Q: The target is a GIY-YIG nuclease family protein from Spirochaetales, possibly a single domain of it: MDYGISVQEKGEAVHYSIRWSPLELAERWSINAKVPAVAGVYEIYWMDDHNHLRMLSVGQTHYGGLRSEIRRLTDPELITDTKTKKTLEEQEIWFRYCPSHSPEIMADVVWYFKKTYFPENPGVEHSGRYRKIYMNESAPDKLIWVP

The starting antibody Fv is: VH: EVQLVQSGPELKKPGASVKVSCKASGYSFKKLILNWVRQAPGQGLEWMGWIRAYKNKPTYADDFKGRFVFSLDTSVSTAYLQISSLKAEDTAVYYCERIFNYYNWGQGTLVTVSS VL: DIQVTQSPSSLSASVGDRVTITCITSTDIYKVLNWYQQKPGKVPKLLISGASFLLPGVPSRFSGSGSGTDFTLTISSLQPEDVATYYCLQAYGKVYTFGQGTKVEIK

Co-folded model of the target and the binder:
């Protein structure tokens, strides 16, 4: 398994290099078979009618682990938010993940993506260790973000 | 490695129909999203539409609504392009292209329509 | 429908030259533009996705830039094996649109 987050500190800045897992359809069999029960960061997407992935959720999990958290976040029966529940019921749902055991790294990574791609609802803080956070992404899938 | 293997060349008369196949191997068919692309002799690439295997719902460019039908047979992991009421201007190479997760092209299928 | 204007229609350059191809879209497509290469007698091949992301196996002399409506494919040092027709594709809209193509030749 080559998925993970590497860290290069440089003064008051940090450069993260994240290697994502392949995108998978959010089916219970796929999650159970392919997602490890470890700490990490995740992205949950829905696919619109133009084949664009729209980010539904980006986050981290420590104690529950990636497998349990991705399963919970993609099960409409476990979601109380009406809009999210409807999306999970009606749309094609995809996910990817990256294992990490560091709460501080995970906080920085999730903050970066929330600020960069979800500016209207960041809702999270970075670790506070660095003035600037840079992100380099590597993944088998070639994602094109649409705001 | 995913491979897309298309059916062989077709020679047809105007008014006939043709069904071009595009067989996907080495990949979960559920995750397949395909573009269909046309290239008339000496011309550029022309996007015809796409189909997603998971939802089995095609989308067509305006010029390809009507006589052009995309379909799937999941039991043999194959996508199809059917063209009815063939016209001379339908003479072209027809490509399937896998998009989204991994990108590659079928080898193309030449359809020739002549009297 | 989103219109795509690709320029130039053809160009001729010497080995080692810097080559620039542009695509301009009729509306903002963010970064949802791909670049394809089609060598003579061959099937097309994706070079760049999302305006600037170079696919594995594509030589580093190829690069893409731009966002919004103006997009550029650059070959920093043209090689004989780069003789091809290059196409952009906007994939933001309800329907996708290829540029008309740019034929690149060696002088």
């Amino acid at each position: 398994m080559d998925y993970g987050i590497s860290v290069q500190e440089k003064g008051e800045a940090v450069h993260y290099s994240i290697r994502w897992s392949p995108l998978e359809l959010a089916e219970r069999w796929s999650i159970n078979a392919k997602v490890p029960a470890v700490a990490g960061v995740y992205e949950i997407y829905w696919m619109d009618d133009h084949n664009h992935l729209r980010m539904l959720s980006v986050g981290q999990t420590h104690y529950g682990g990636l497998r349990s958290e991705i399963r919970r976040l993609t099960d409409p029966e476990l979601i109380t938010d009406t809009k999210t529940k409807k999306t999970l019921e009606e749309q094609e749902i995809w996910f990817r993940y990256c294992p990490s055991h560091s709460p501080e790294i995970m906080a920085d990574v999730v903050w970066y993506f929330k600020k960069t791609y979800f500016p209207e609802n960041p809702g999270v803080e970075h670790s506070g260790r660095y003035r600037k956070i840079y992100m380099n992404e590597s993944a088998p899938d070639k994602l094109i973000w649409v705001p | 490695e995913v491979q897309l293997v298309q059916s062989g060349p077709e020679l047809k008369k105007p008014g006939a129909s043709v069904k071009v196949s595009c067989k996907a191997s080495g990949y979960s068919f559920k995750k397949l999203i395909l573009n269909w692309v046309r290239q008339a002799p000496g011309q550029g690439l022309e996007w015809m539409g796409w189909i997603r295997a998971y939802k089995n719902k095609p989308t067509y460019a305006d010029d390809f609504k009507g006589r052009f039908v995309f379909s799937l047979d999941t039991s043999v992991s194959t996508a199809y392009l059917q063209i009815s009421s063939l016209k001379a201007e339908d003479t072209a190479v027809y490509y399937c292209e896998r998009i989204f997760n991994y990108y590659n092209w079928g080898q193309g299928t030449l359809v020739t329509v002549s009297s | 429908d989103i219109q795509v204007t690709q320029s130039p229609s053809s160009l001729s350059a010497s080995v080692g030259d810097r080559v620039t191809i542009t695509c301009i879209t009729s509306t903002d497509i963010y970064k949802v533009l791909n670049w394809y290469q089609q060598k003579p007698g061959k099937v097309p091949k994706l070079l760049i996705s999302g305006a600037s992301f170079l696919l594995p196996g594509v030589p580093s002399r190829f690069s893409g830039s731009g966002s919004g409506t103006d997009f550029t494919l650059t070959i920093s040092s043209l090689q004989p094996e780069d003789v091809a027709t290059y196409y952009c594709l906007q994939a933001y809209g309800k329907v996708y649109t290829f540029g008309q193509g740019t034929k690149v030749e060696i002088k």

Where do they meet?

A: The site spans target P22 to W29, M47 to L53, E89 to W94, and D141 to P147, mixing exposed hydrophobic side chains with many acidic ones. Antibody residues carry HC (heavy chain) or LC (light chain), numbered sequentially along each chain; unprefixed residues are the target's. All structures and outcomes here are computed predictions, not measurements.

Q: What does HC Y103Q with LC Y96N do?

A: It ranks lower than the start, which remains the incumbent, the best design so far. LC Y96, in CDR-L3, hydrogen-bonds to N51 and the H50 backbone, and the shorter asparagine reaches neither. HC Y103 only grazes K142, so the light-chain loss is the likelier cause.

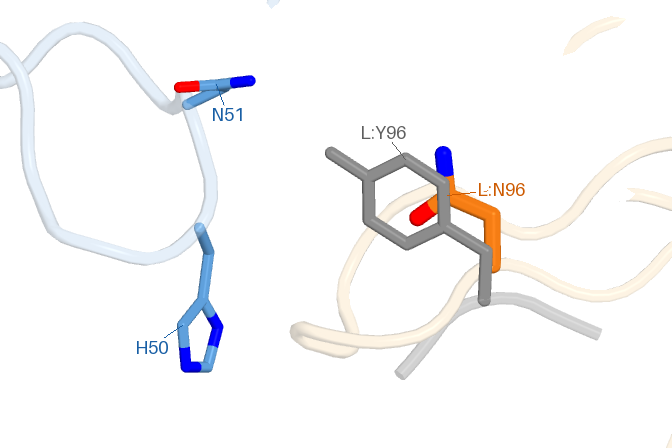
LC Y96N beside target H50 and N51, with the old side chain gray, the new one orange and target residues blue. Throughout, dashed lines are the polar contacts of just the one model drawn; the text goes by what most predictions agree on, which may be fewer bonds.

Q: And HC K31E?

A: The predicted effect is neutral, so the incumbent stays. This CDR-H1 lysine pairs with E24 and bonds to the L23 backbone, but sits near positive K34. Glutamate faces a like charge at E24 instead and bonds to the L25 backbone, perhaps an even trade.

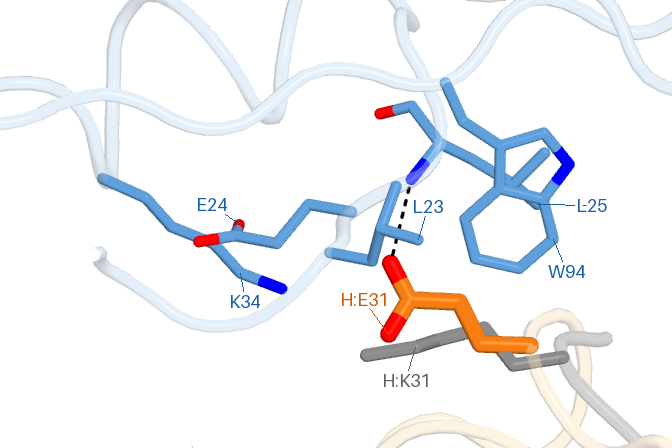
HC K31E with target L23, E24, L25, K34 and W94.

Q: What about HC I33Y/Y54F/I99V?

A: The modelled interaction gets weaker, and the mutant is dropped. HC Y33 keeps the M47 contact, reaches W94 and hydrogen-bonds to E92, while HC F54 shifts from L25 toward Q91. HC 99 brushes N51 either way. These contacts don't explain the decline.

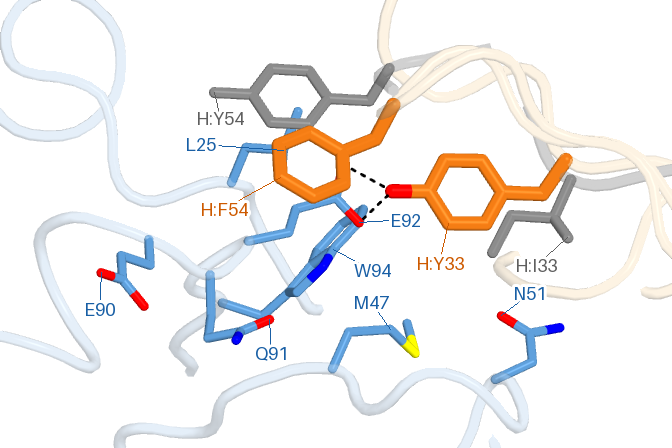
HC Y54F and I33Y near target L25, M47, Q91, E92 and W94.

Q: How does HC K31E fare with LC V32F/A91Y?

A: This mutant ranks higher and becomes the incumbent. In CDR-L1, LC F32 touches both H52 and I144, where valine reaches only I144. LC Y91 keeps alanine's backbone hydrogen bond to H52. Since HC K31E alone is neutral, the added aromatic bulk probably helps, though neither light-chain mutation is isolated.

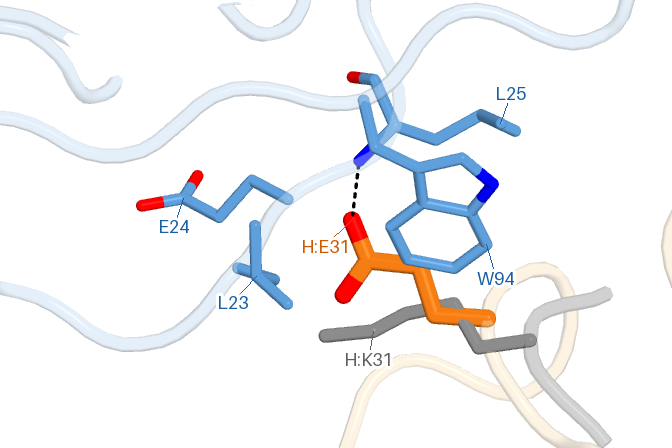
HC K31E among target L23, E24, L25 and W94.

Q: What comes of LC K94N/V95P?

A: The predicted effect is positive, and both carry forward. LC N94 still rests against H50 and adds a hydrogen bond to the D49 backbone. LC P95 makes no lasting target contact, but may stiffen CDR-L3. Either could be responsible.

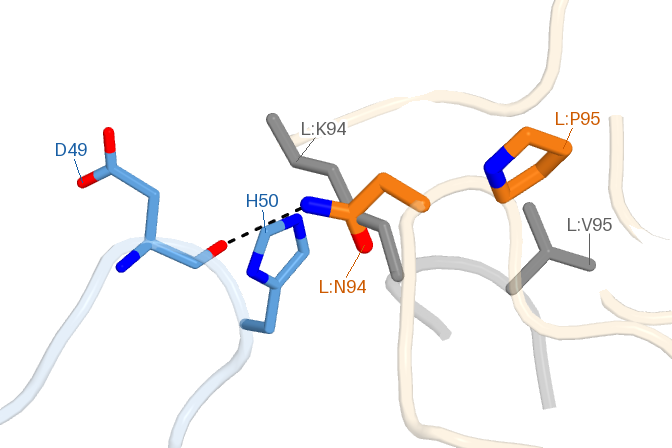
LC K94N/V95P beside target D49 and H50.

Q: And HC N101S/Y102I with LC G93Q?

A: It ranks about level with the incumbent and is not kept. HC S101 bonds to D141 and LC Q93 leans on H50, both previously faint contacts. But HC I102 leaves P140, and LC Y30 loses I144 and its bond to the W145 backbone. Gains and losses may cancel.

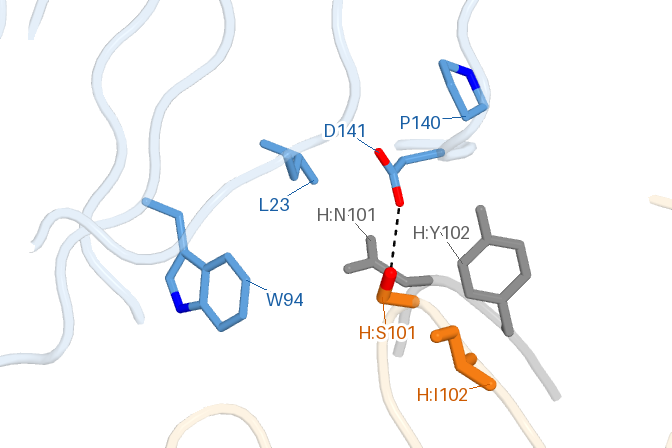
HC N101S/Y102I with target L23, W94, P140 and D141.

Q: What does HC N101Q do alone?

A: The modelled interaction gets stronger, giving a new incumbent. The CDR-H3 asparagine only skims its neighbours. Glutamine, one methylene longer, lies against W94 and hydrogen-bonds to both D141 and the L23 backbone. The extra reach apparently lets it bridge separate stretches of the target.

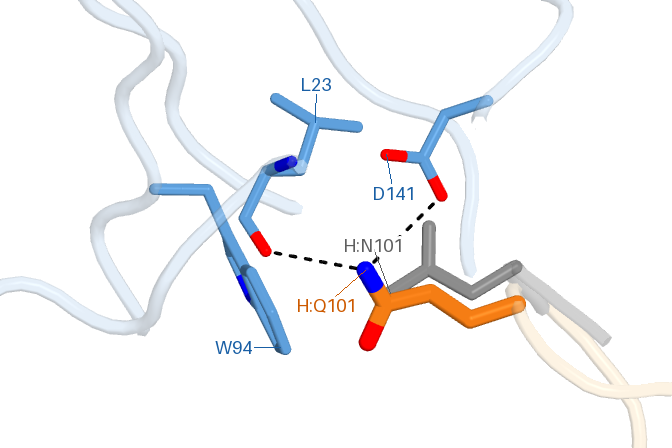
HC N101Q with target L23, W94 and D141.

Q: What about HC K30R/F100T?

A: It ranks far lower and is discarded. Arginine preserves the salt bridge to E27. HC F100, however, nestles among L23, M47, L53 and W94, and small, polar threonine gives up that whole hydrophobic patch. This is the probable cause, although the mutations come together.

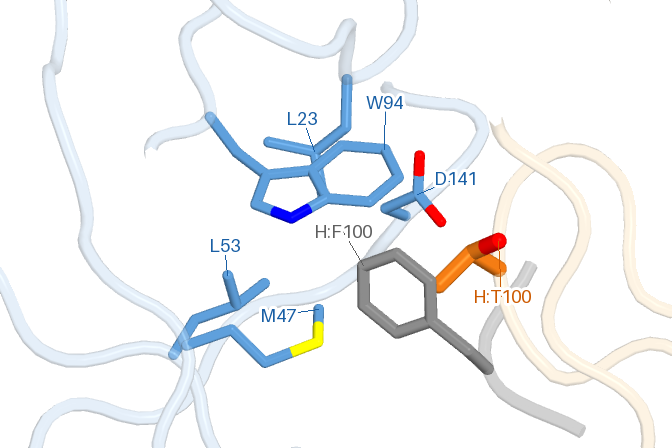
HC F100T with target L23, M47, L53, W94 and D141.

Q: And HC Q101E with LC Y91D?

A: The predicted effect is strongly negative, so the incumbent holds. HC E101 still bonds to the L23 backbone, but leaves W94 and brings negative charge next to D141. LC D91 keeps the backbone bond to H52 while replacing a ring with another acid. Both plausibly suit this acidic site poorly.

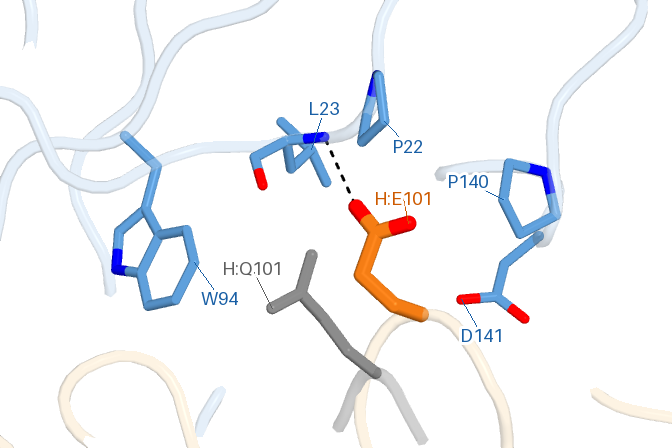
HC Q101E near target P22, L23, W94, P140 and D141.

Q: How about HC I33S/Y54P?

A: The modelled interaction gets much weaker, and neither is kept. Serine loses isoleucine's contacts with M47 and N51. In CDR-H2, HC Y54 lies along Q91 and E92 and bonds to the Q91 backbone; proline touches only L25 and may distort the loop. The salt bridge from HC K57 to D49 also disappears.

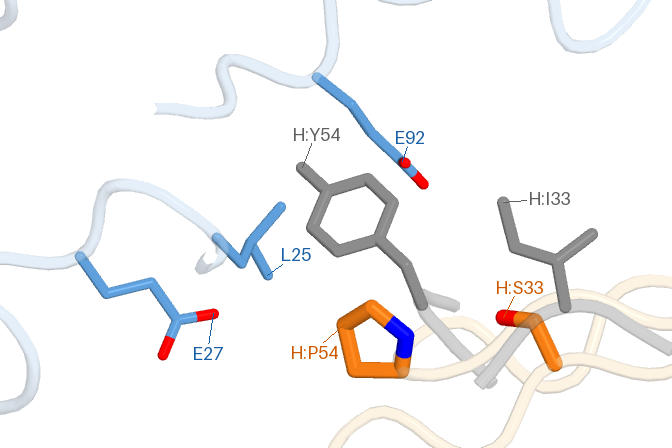
HC Y54P and I33S, with the old binder laid onto the new pose, near target L25, E27 and E92.

Q: What does HC W50F do?

A: The rank is essentially unchanged, and tryptophan stays. Either ring sits against N51, so the smaller one seems sufficient, even though LC N94 loses its bond to the D49 backbone.

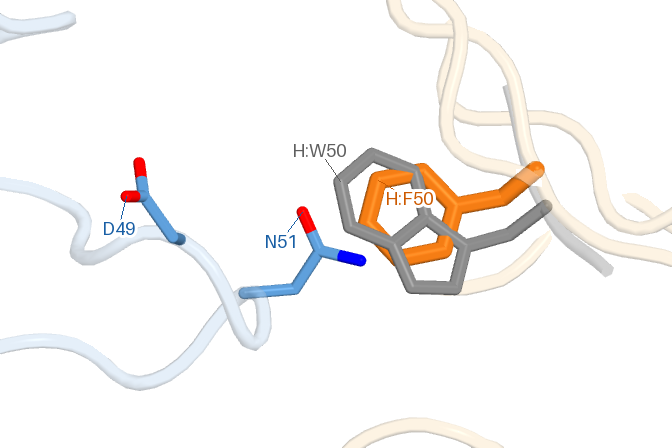
HC W50F beside target D49 and N51.

Q: And HC P58K/Q101K?

A: This mutant ranks higher and takes over as incumbent. HC K101 keeps the L23 backbone bond and the contacts with W94 and D141, though not the hydrogen bond to D141. HC 58 has no stable target contact before or after. Added positive charge may suit the acidic surface, but no new salt bridge from either lysine confirms that.

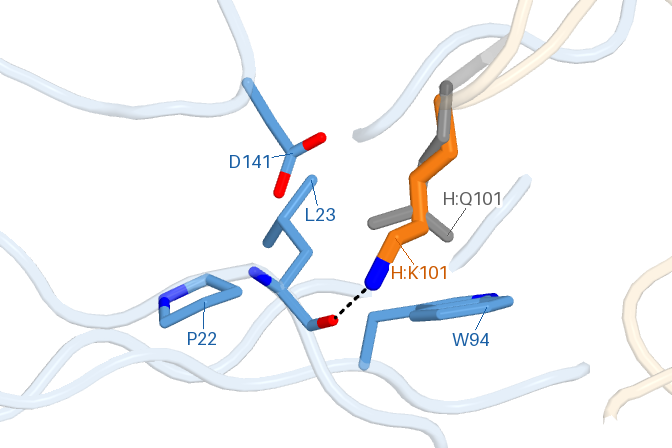
HC Q101K with target P22, L23, W94 and D141.

Q: What follows from HC R52L/K101G with LC Y96H?

A: The predicted effect is sharply negative, and the mutant is rejected. No reliable bound arrangement emerges, so only the old contacts can be described. HC R52 forms salt bridges with D49 and E92 and hydrogen bonds to N51 and the D48 backbone, which leucine's side chain cannot make. Glycine removes the reach of HC K101, and histidine shortens LC Y96. The blame can't be divided.

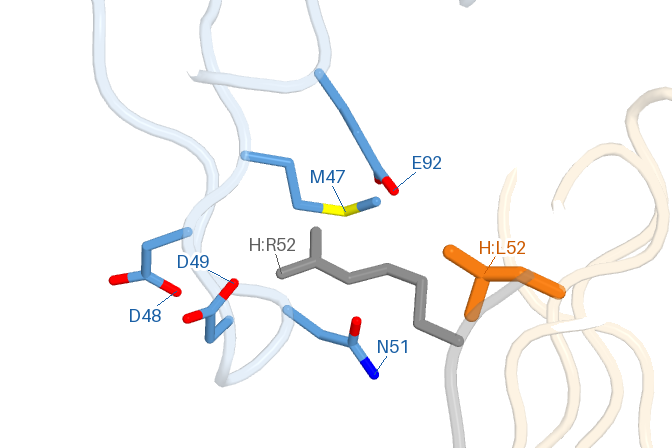
HC R52L with target M47, D48, D49, N51 and E92.

Q: What about HC K55R?

A: The modelled interaction holds steady, as does the incumbent. Lysine hovers at the edge of E89 and E90; arginine bonds to the E89 backbone and touches E90. These contacts may be too exposed to matter.

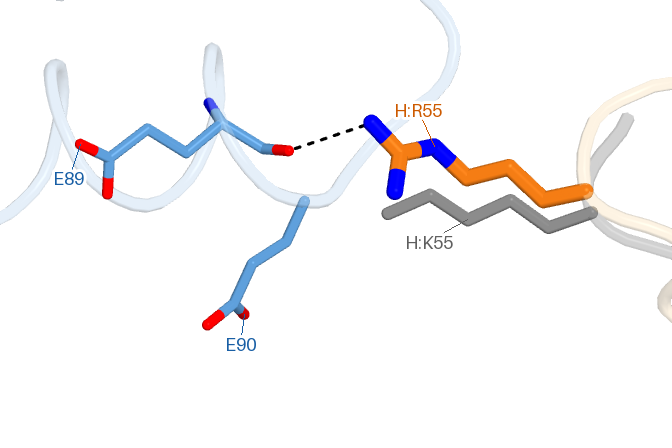
HC K55R beside target E89 and E90.

Q: And HC K30D?

A: It ranks about the same and is not adopted. Aspartate loses the L25 contact and turns the E27 salt bridge into a pairing of like charges. The tolerance suggests that water screens this edge of the site.

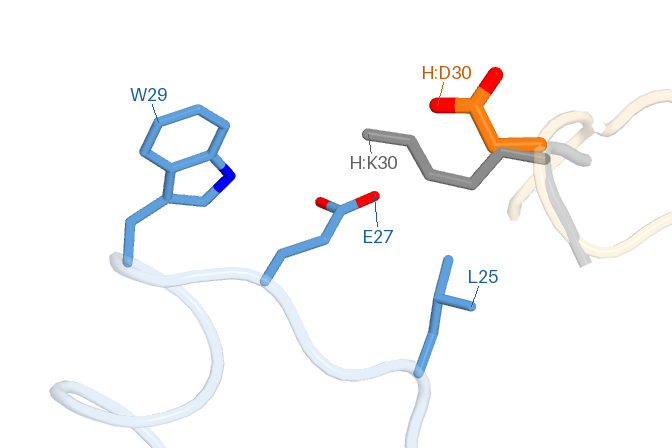
HC K30D near target L25, E27 and W29.

Q: What does LC G50R do?

A: The modelled interaction weakens, so glycine stays. This CDR-L2 position just brushes I144, whereas arginine presses against I144 and K142. Crowding, or positive charge beside the target's lysine, could outweigh the added contact.

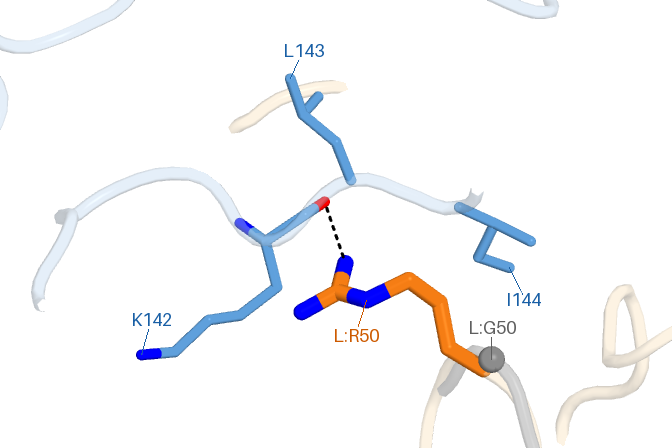
LC G50R with target K142, L143 and I144.

Q: And LC F53V/Y91D?

A: It ranks lower, leaving the incumbent in place. LC F53 lies against K142, while valine contacts I144 instead. LC D91 again keeps the backbone bond to H52. Both mutants carrying LC Y91D decline, which casts suspicion on it, but it never appears alone.

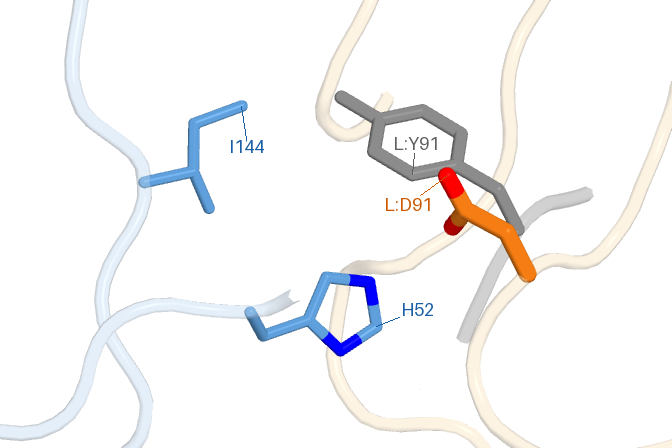
LC Y91D beside target H52 and I144.

Q: Which design is best overall?

A: The one carrying HC K31E/P58K/N101K and LC V32F/A91Y/K94N/V95P. It ranks far higher than the start, with a confidently predicted interface.

Its sequence is: VH: EVQLVQSGPELKKPGASVKVSCKASGYSFKELILNWVRQAPGQGLEWMGWIRAYKNKKTYADDFKGRFVFSLDTSVSTAYLQISSLKAEDTAVYYCERIFKYYNWGQGTLVTVSS VL: DIQVTQSPSSLSASVGDRVTITCITSTDIYKFLNWYQQKPGKVPKLLISGASFLLPGVPSRFSGSGSGTDFTLTISSLQPEDVATYYCLQYYGNPYTFGQGTKVEIK

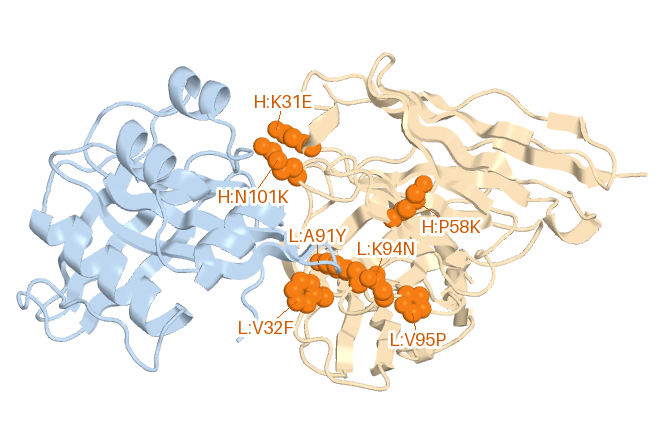
The whole final complex, target pale blue and binder pale orange, with side chains that differ from the start as orange spheres.

Q: What does this target want from a binder?

A: The predictions favor a large hydrophobic ring at HC 100 against L23, M47, L53 and W94, and a long hydrogen-bond donor, glutamine or lysine, at HC 101. They favor keeping HC R52 between D49 and E92, with HC I33 and Y54 nearby. On the light chain, they favor aromatics at LC 32 and 91 near H52, and LC N94, P95 and Y96 along the D49 to N51 stretch. Apart from HC Q101, these preferences rest on combined mutations.

HC 30, 31, 50 and 55 tolerate the substitutions tried. The predictions argue against arginine at LC 50 and, less directly, against acids at HC 101 or LC 91 and against shrinking the central side chains.